# Mutations in a nanobody directed at SecA

The surface covered by the binder consisted largely of β-strands, with hydrophobic and histidine side chains bordered by charged loops. The target was a sequence from the Bacillaceae preprotein translocase subunit SecA, possibly a single domain, and the binder was a 120-residue nanobody (VHH). All structures and outcomes described here were predicted by computation, and none was measured.

Target sequence: MFAVHFFEKKNLLLSQLLNRVPTEGEDLKIKGRKAKVTSVTNVDEKIVHVQVVVETVTKSKFVVDNAKKKKK

Starting nanobody: EVQLAESGGGLVEPGGSLRLSCAASGRTSHILIMGWGRQAPGKQRELVATITNGGDPAYVDSVKGRFTISRDNAKNTVYLQMNSLKPEDTAVYYCNADRLTYSDTYTFSWGQGTQVTVSS

Predicted structure:
């Protein structure tokens, strides 16, 4: 049993008690929203910080900024 | 550092109730999560409950419906109301806190513990 604290950057989204620790790259559902694990850090033997990116329907595309093609 | 001081433990009959308190002192700004763990003799410490600074609790299945975690953010204090206590709830109960520092790192601390004994 682990305490898993889910963060988006500095914002605490959710704290759960889970039998397993999420892994980097895993897809999750947090409060009904899709999220992807970007990093996992143990701060204690049973206490884990999980960074996620929470996706919305409009955020799922690779919107490549053409400005990068200008060598900047 | 955050320093945590538990109180409210004791001896109680099965079916009884106790209320634990844990006050944080020292560097108490931005305590995002507080919680409780417990350790019975000869066993590993296990988690019991957590609560966020927004007041959202989580519980392990063995205590759901019997234990209630709450916190007073102004006092940096977390509480555990334990009802319908069973002999298997006998343990040292430890408070914990997870704090975001100004340098954007997290510090995690356990308290010293308070004994709860449920015995007929």
């Amino acid at each position: 049993m682990f305490a898993v604290h889910f963060f988006e950057k500095k914002n605490l989204l959710l704290s759960q008690l889970l039998n397993r620790v999420p892994t980097e790259g895993e897809d999750l559902k947090i409060k009904g929203r899709k999220a992807k694990v970007t990093s996992v850090t143990n701060v204690d033997e049973k206490i884990v910080h999980v960074q996620v990116v929470v996706e919305t329907v409009t955020k799922s595309k690779f919107v490549v900024d053409n400005a990068k093609k200008k060598k900047k | 550092e955050v320093q945590l001081a538990e109180s409210g433990g004791g001896l109680v009959e099965p079916g009884g109730s106790l209320r634990l308190s844990c006050a944080a002192s020292g560097r108490t700004s931005h305590i995002l999560i507080m919680g409780w763990g417990r350790q019975a003799p000869g066993k590993q410490r296990e988690l019991v409950a957590t609560i966020t600074n927004g007041g959202d609790p989580a519980y392990v299945d063995s205590v759901k419906g019997r234990f209630t975690i709450s916190r007073d953010n102004a006092k940096n204090t977390v509480y555990l109301q334990m009802n319908s206590l069973k002999p298997e709830d006998t343990a040292v109960y430890y408070c914990n806190a997870d704090r975001l520092t100004y340098s954007d790192t997290y510090t995690f601390s356990w308290g010293q513990g308070t004994q709860v004994t449920v015995s007929s």

Residues are numbered sequentially along each chain, not by an antibody scheme. In the starting model, nanobody CDR1 lay against target His5, Phe7 and Leu12, and CDR2 met Leu12 and Ser15. CDR3 reached from target Lys10 across His49 to Val43, Asp44 and Ile47, while framework Leu47, Val60 and Trp110 added further contacts. Each candidate was made from, and compared with, the best design so far, called the reference. Mutated positions always belong to the nanobody.

(1) Ile33Arg/Asp104Tyr gave a far lower predicted affinity than the starting design. In CDR1, Ile33 had packed against target His5 and Leu12, and in CDR3, Asp104 had formed a salt bridge with target Lys10. The candidate could not be placed reliably on the target. Adding a charge at a packing site and removing an ion pair could each have been costly.

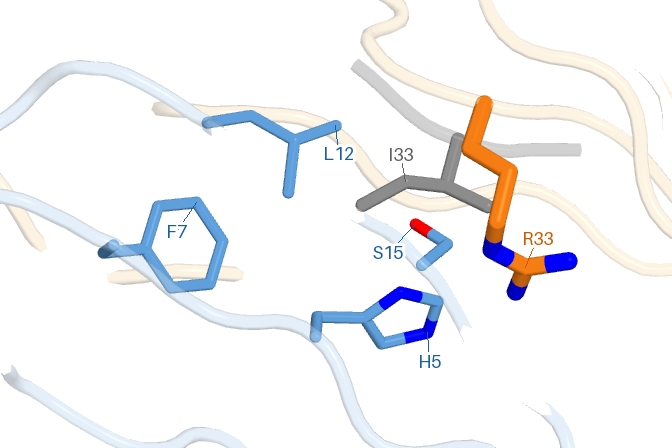
Ile33Arg near target His5, Phe7, Leu12 and Ser15, with the old side chain in gray, the new one in orange and target residues in blue. Each close-up shows one of several predicted models, with close polar atoms joined by dashes; the text follows the consensus of the predictions, so the two can differ.

(2) Ile33Val/Tyr106Ile was predicted to stabilize the complex and became the reference. Val33 kept the contacts with target His5 and Leu12, and Ile106 in CDR3 rested on target Phe7 and His49 as the tyrosine had. Elsewhere, nanobody Leu32 gained packing on Leu12, Leu100 reached Lys10 and Asp98 added a hydrogen bond to His5, while nanobody Leu47 lost target Ile47. The smaller side chains may have let the loops settle closer, though neither mutation was tested alone.

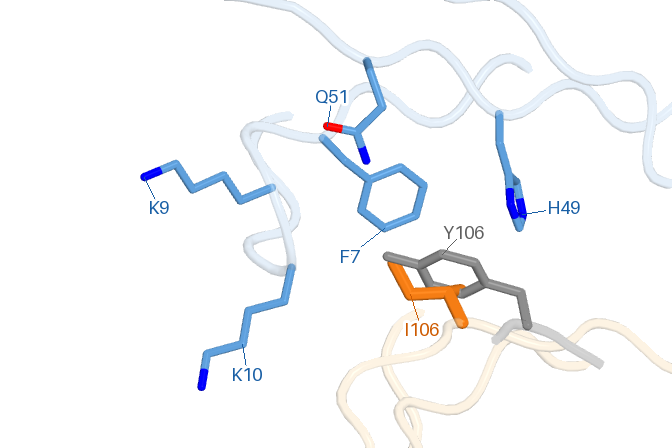
Tyr106Ile with target Phe7, Lys9, Lys10, His49 and Gln51.

(3) With Asp104Gly/Phe108Leu, computed binding went down. Glycine gave up the salt bridge and only grazed target Lys10. Leu108 in CDR3 still lay on target Val43, Asp44 and Ile47, as phenylalanine had, but framework Leu47 lost its contact with target Met1. Either the missing charge or the smaller side chain at 108 could have contributed.

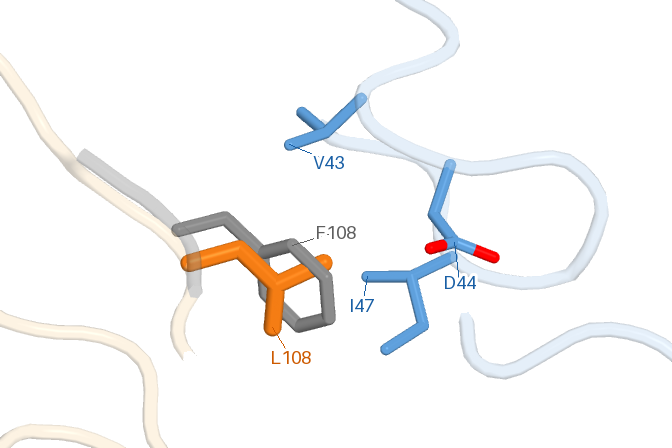
Phe108Leu beside target Val43, Asp44 and Ile47.

(4) Asn53Gly/Phe108Ser was predicted to destabilize the complex severely. Asn53 in CDR2 had made only marginal contact with target Leu12, whereas Phe108 had covered Val43, Asp44 and Ile47. No dependable binding geometry emerged. Serine would leave that largely nonpolar patch uncovered, although glycine might also have loosened CDR2.

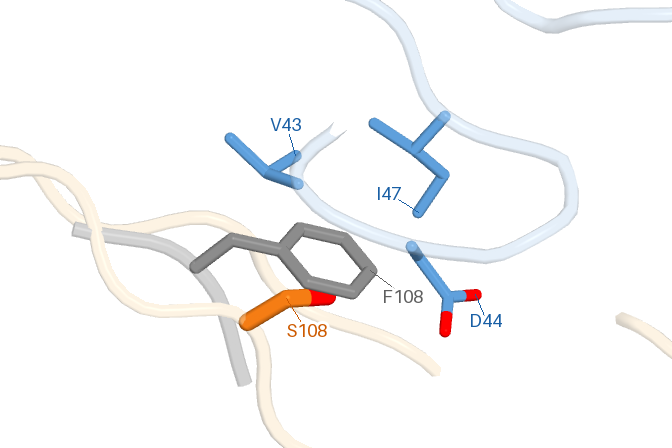
Phe108Ser and target Val43, Asp44 and Ile47.

(5) Phe108Leu on its own lowered predicted affinity. Leucine met the same target residues as phenylalanine, but nanobody Leu32 lost target Leu12 and nanobody Leu47 lost Met1. These distant losses suggested that the ring helped to seat the whole binder. This mutation could therefore have explained the decline in candidate 3 without any cost from Asp104Gly.

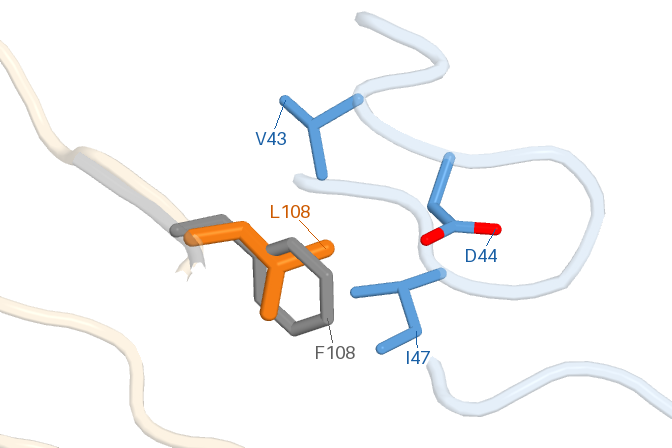
Phe108Leu against target Val43, Asp44 and Ile47, with the old binder superimposed on the new pose.

(6) Computed binding fell sharply for Asp104Glu/Phe108Tyr, and the model left the nanobody's position uncertain. Both mutations were conservative. Glutamate kept the charge that had paired with target Lys10 but lengthened its reach, and tyrosine added a hydroxyl to the ring that had rested on target Val43 and Ile47. At least one of these sites seemed to depend on exact geometry.

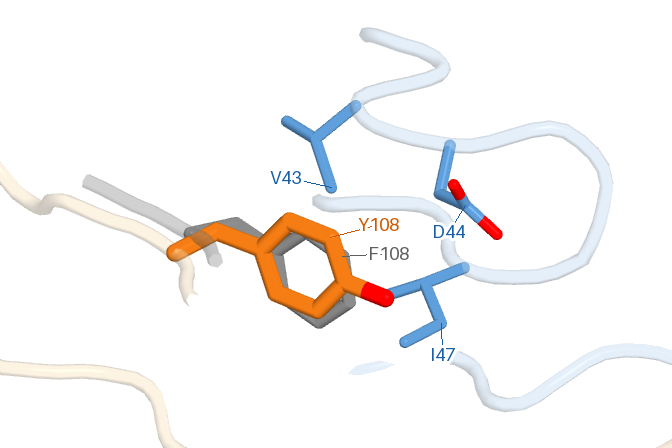
Phe108Tyr next to target Val43, Asp44 and Ile47.

(7) Thr52Arg/Tyr59Phe, both in CDR2, had a much lower predicted affinity. Thr52 had packed on target Leu12, and Tyr59 had only brushed Leu17. With no credible pose, new contacts could not be assessed. A long cation may have suited the leucine surface poorly, particularly with target Lys31 nearby, but the lost tyrosine hydroxyl could also have mattered.

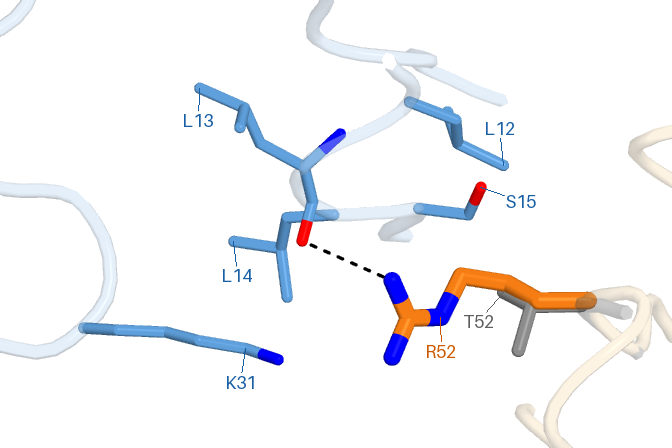
Thr52Arg among target Leu12, Leu13, Leu14, Ser15 and Lys31.

(8) For Asn53Ser/Phe108Trp, the prediction was a strongly destabilized complex, with no settled orientation. Since Asn53 had scarcely reached target Leu12, the likelier cause was an indole too bulky for the place phenylalanine had filled beside target Val43 and Ile47. An effect of serine was not excluded.

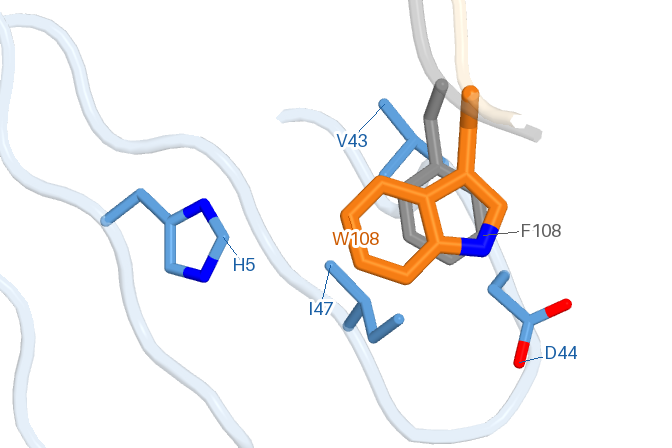
Phe108Trp with target His5, Val43, Asp44 and Ile47.

(9) Leu32Met/Phe108Tyr sent computed binding far down and yielded no trustworthy pose. Leu32 in CDR1 had packed on target Phe7 and Leu12, and a flexible methionine may have fitted them less snugly. Tyr108 was shared with candidate 6, which hinted that its hydroxyl was unwelcome by target Val43 and Ile47, although it was never tested singly.

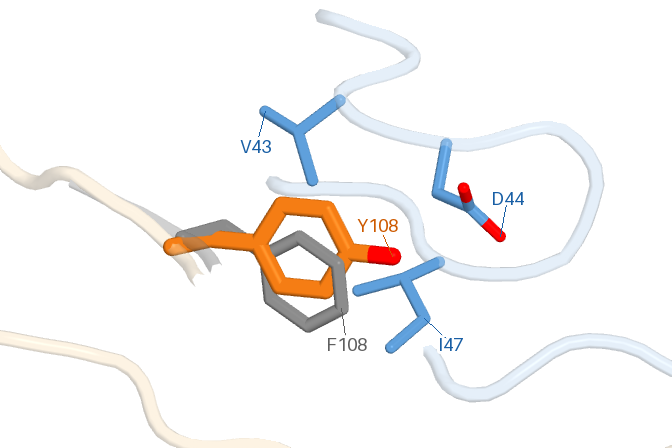
Phe108Tyr alongside target Val43, Asp44 and Ile47.

(10) Predicted affinity was far lower with Leu32Gly/Thr50Ser, which also could not be positioned with confidence. Glycine removed the side chain that had covered target Phe7 and Leu12. Thr50 in CDR2, hydrogen-bonded to target Ser15 at the start, only skirted Ala3, Ser15 and Leu17 in the reference. The lost leucine was thus the more plausible cause.

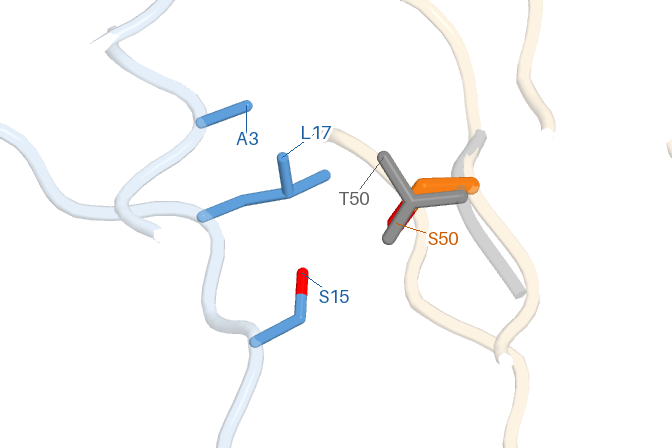
Thr50Ser near target Ala3, Ser15 and Leu17.

(11) Asp98Ser raised computed binding and was carried forward in the new reference. In CDR3, Asp98 had hydrogen-bonded to target His5 and His49 and packed against the latter. Serine kept only the bond to His49, so the contacts alone did not explain the gain. A small neutral hydroxyl may have been cheaper to bury than a carboxylate.

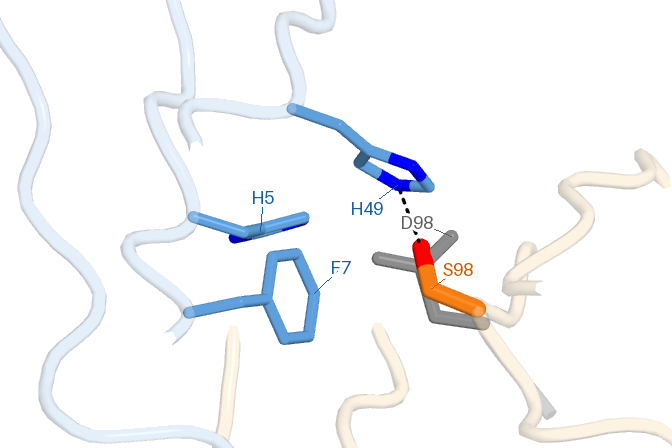
Asp98Ser with target His5, Phe7 and His49.

(12) Ile106Phe was predicted to destabilize the complex markedly. In the current reference, Ile106 packed on target Phe7, and phenylalanine touched both Phe7 and His49. The added contact gave no explanation for the loss. Together with the replacement of tyrosine in candidate 2, the result suggested that a branched aliphatic side chain fitted here better than a ring.

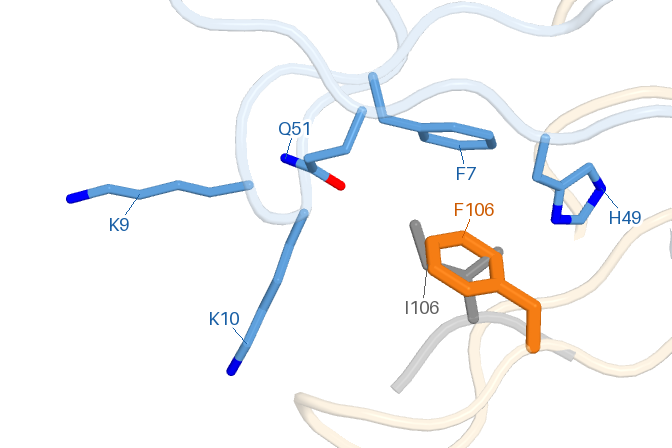
Ile106Phe amid target Phe7, Lys9, Lys10, His49 and Gln51.

(13) With Tyr59Trp/Ser98Ala, predicted affinity was much lower. Trp59, like tyrosine, made only slight contact with target Leu17. Ala98 could not form the hydrogen bond to target His49 and hardly reached it. This pointed to a role for the serine hydroxyl, though the larger residue at 59 may have contributed.

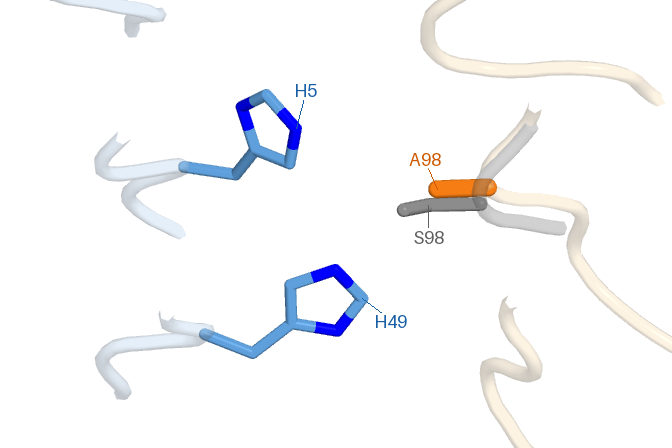
Ser98Ala beside target His5 and His49.

(14) Val33Ala/Ile106Arg brought a steep drop in computed binding, and no reliable pose was obtained. Val33 had packed on target His5, and Ile106 on Phe7. Alanine probably covered too little of the histidine, while arginine would have brought positive charge close to target Lys9 and Lys10. Their effects could not be separated.

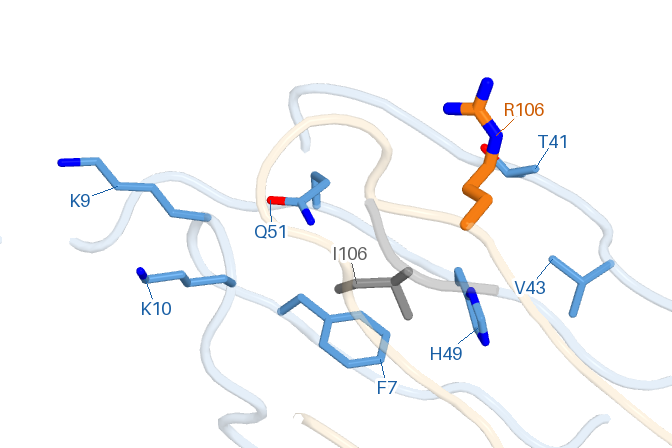
Ile106Arg near target Phe7, Lys9, Lys10, Thr41, Val43, His49 and Gln51, with the candidate superimposed on the earlier design's pose.

(15) Ser98Tyr/Phe108Gly was predicted to be strongly destabilizing, leaving the arrangement of the complex unresolved. A bulky ring replaced the serine that had bonded to target His49, and glycine removed the ring covering target Val43, Asp44 and Ile47. Crowding at one site, a cavity at the other, or both could have been responsible.

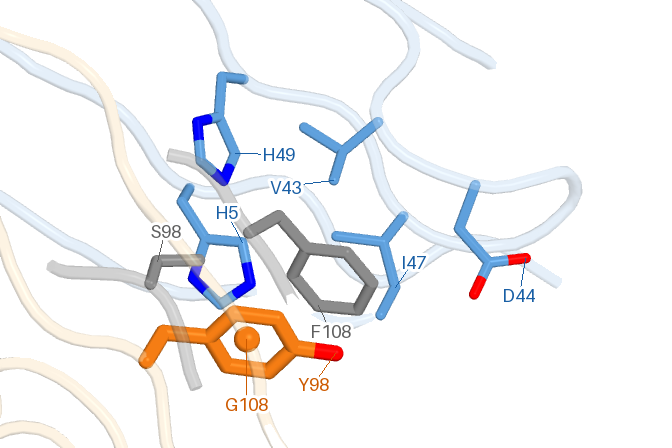
Ser98Tyr/Phe108Gly with target His5, Val43, Asp44, Ile47 and His49.

(16) Asn53Asp/Asp56Glu, both in CDR2, gave a higher predicted affinity and became the reference. Asp53 stayed at the fringe of target Leu12, as asparagine had. Asp56 had made no persistent target contact, whereas the longer Glu56 formed a salt bridge with target Lys31. That ion pair was the likeliest source of the gain, although the added charge at 53 may have helped.

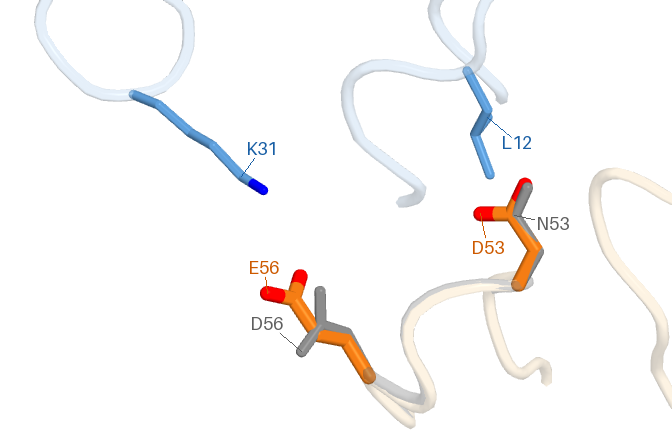
Asn53Asp/Asp56Glu near target Leu12 and Lys31.

Candidate 16 was the best design overall, carrying Ile33Val/Asn53Asp/Asp56Glu/Asp98Ser/Tyr106Ile. Its interface was modelled with confidence, and its predicted affinity was far higher than that of the starting design.

Final nanobody: EVQLAESGGGLVEPGGSLRLSCAASGRTSHILVMGWGRQAPGKQRELVATITDGGEPAYVDSVKGRFTISRDNAKNTVYLQMNSLKPEDTAVYYCNASRLTYSDTITFSWGQGTQVTVSS

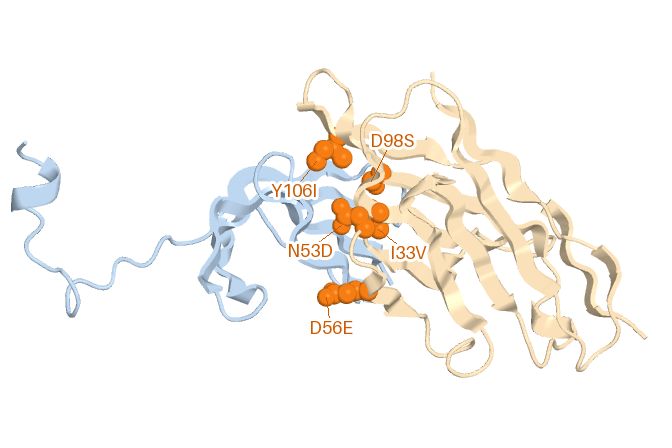
The whole final complex, with the target in pale blue, the nanobody in pale orange and side chains that differ from the start as orange spheres.

Against this target, the predictions favored closely fitted hydrophobic side chains on the nanobody: Leu32 on target Phe7 and Leu12, Val33 on His5 and Leu12, Ile106 on Phe7, and Phe108 over Val43, Asp44 and Ile47. They favored a small hydrogen-bonding residue at 98, facing target His49, and acids at 56 and 104 paired with target Lys31 and Lys10, although neither acid was tested in isolation. Nanobody Thr52 on target Leu12 and the unmutated Leu47, Ala58, Leu100 and Trp110 completed the interface. The clearest mutations to avoid were phenylalanine at 106 and leucine at 108. Paired mutations also argued, less directly, against any other replacement tried for Phe108, arginine at 33, 52 or 106, and trimming 32, 33 or 98 to glycine or alanine.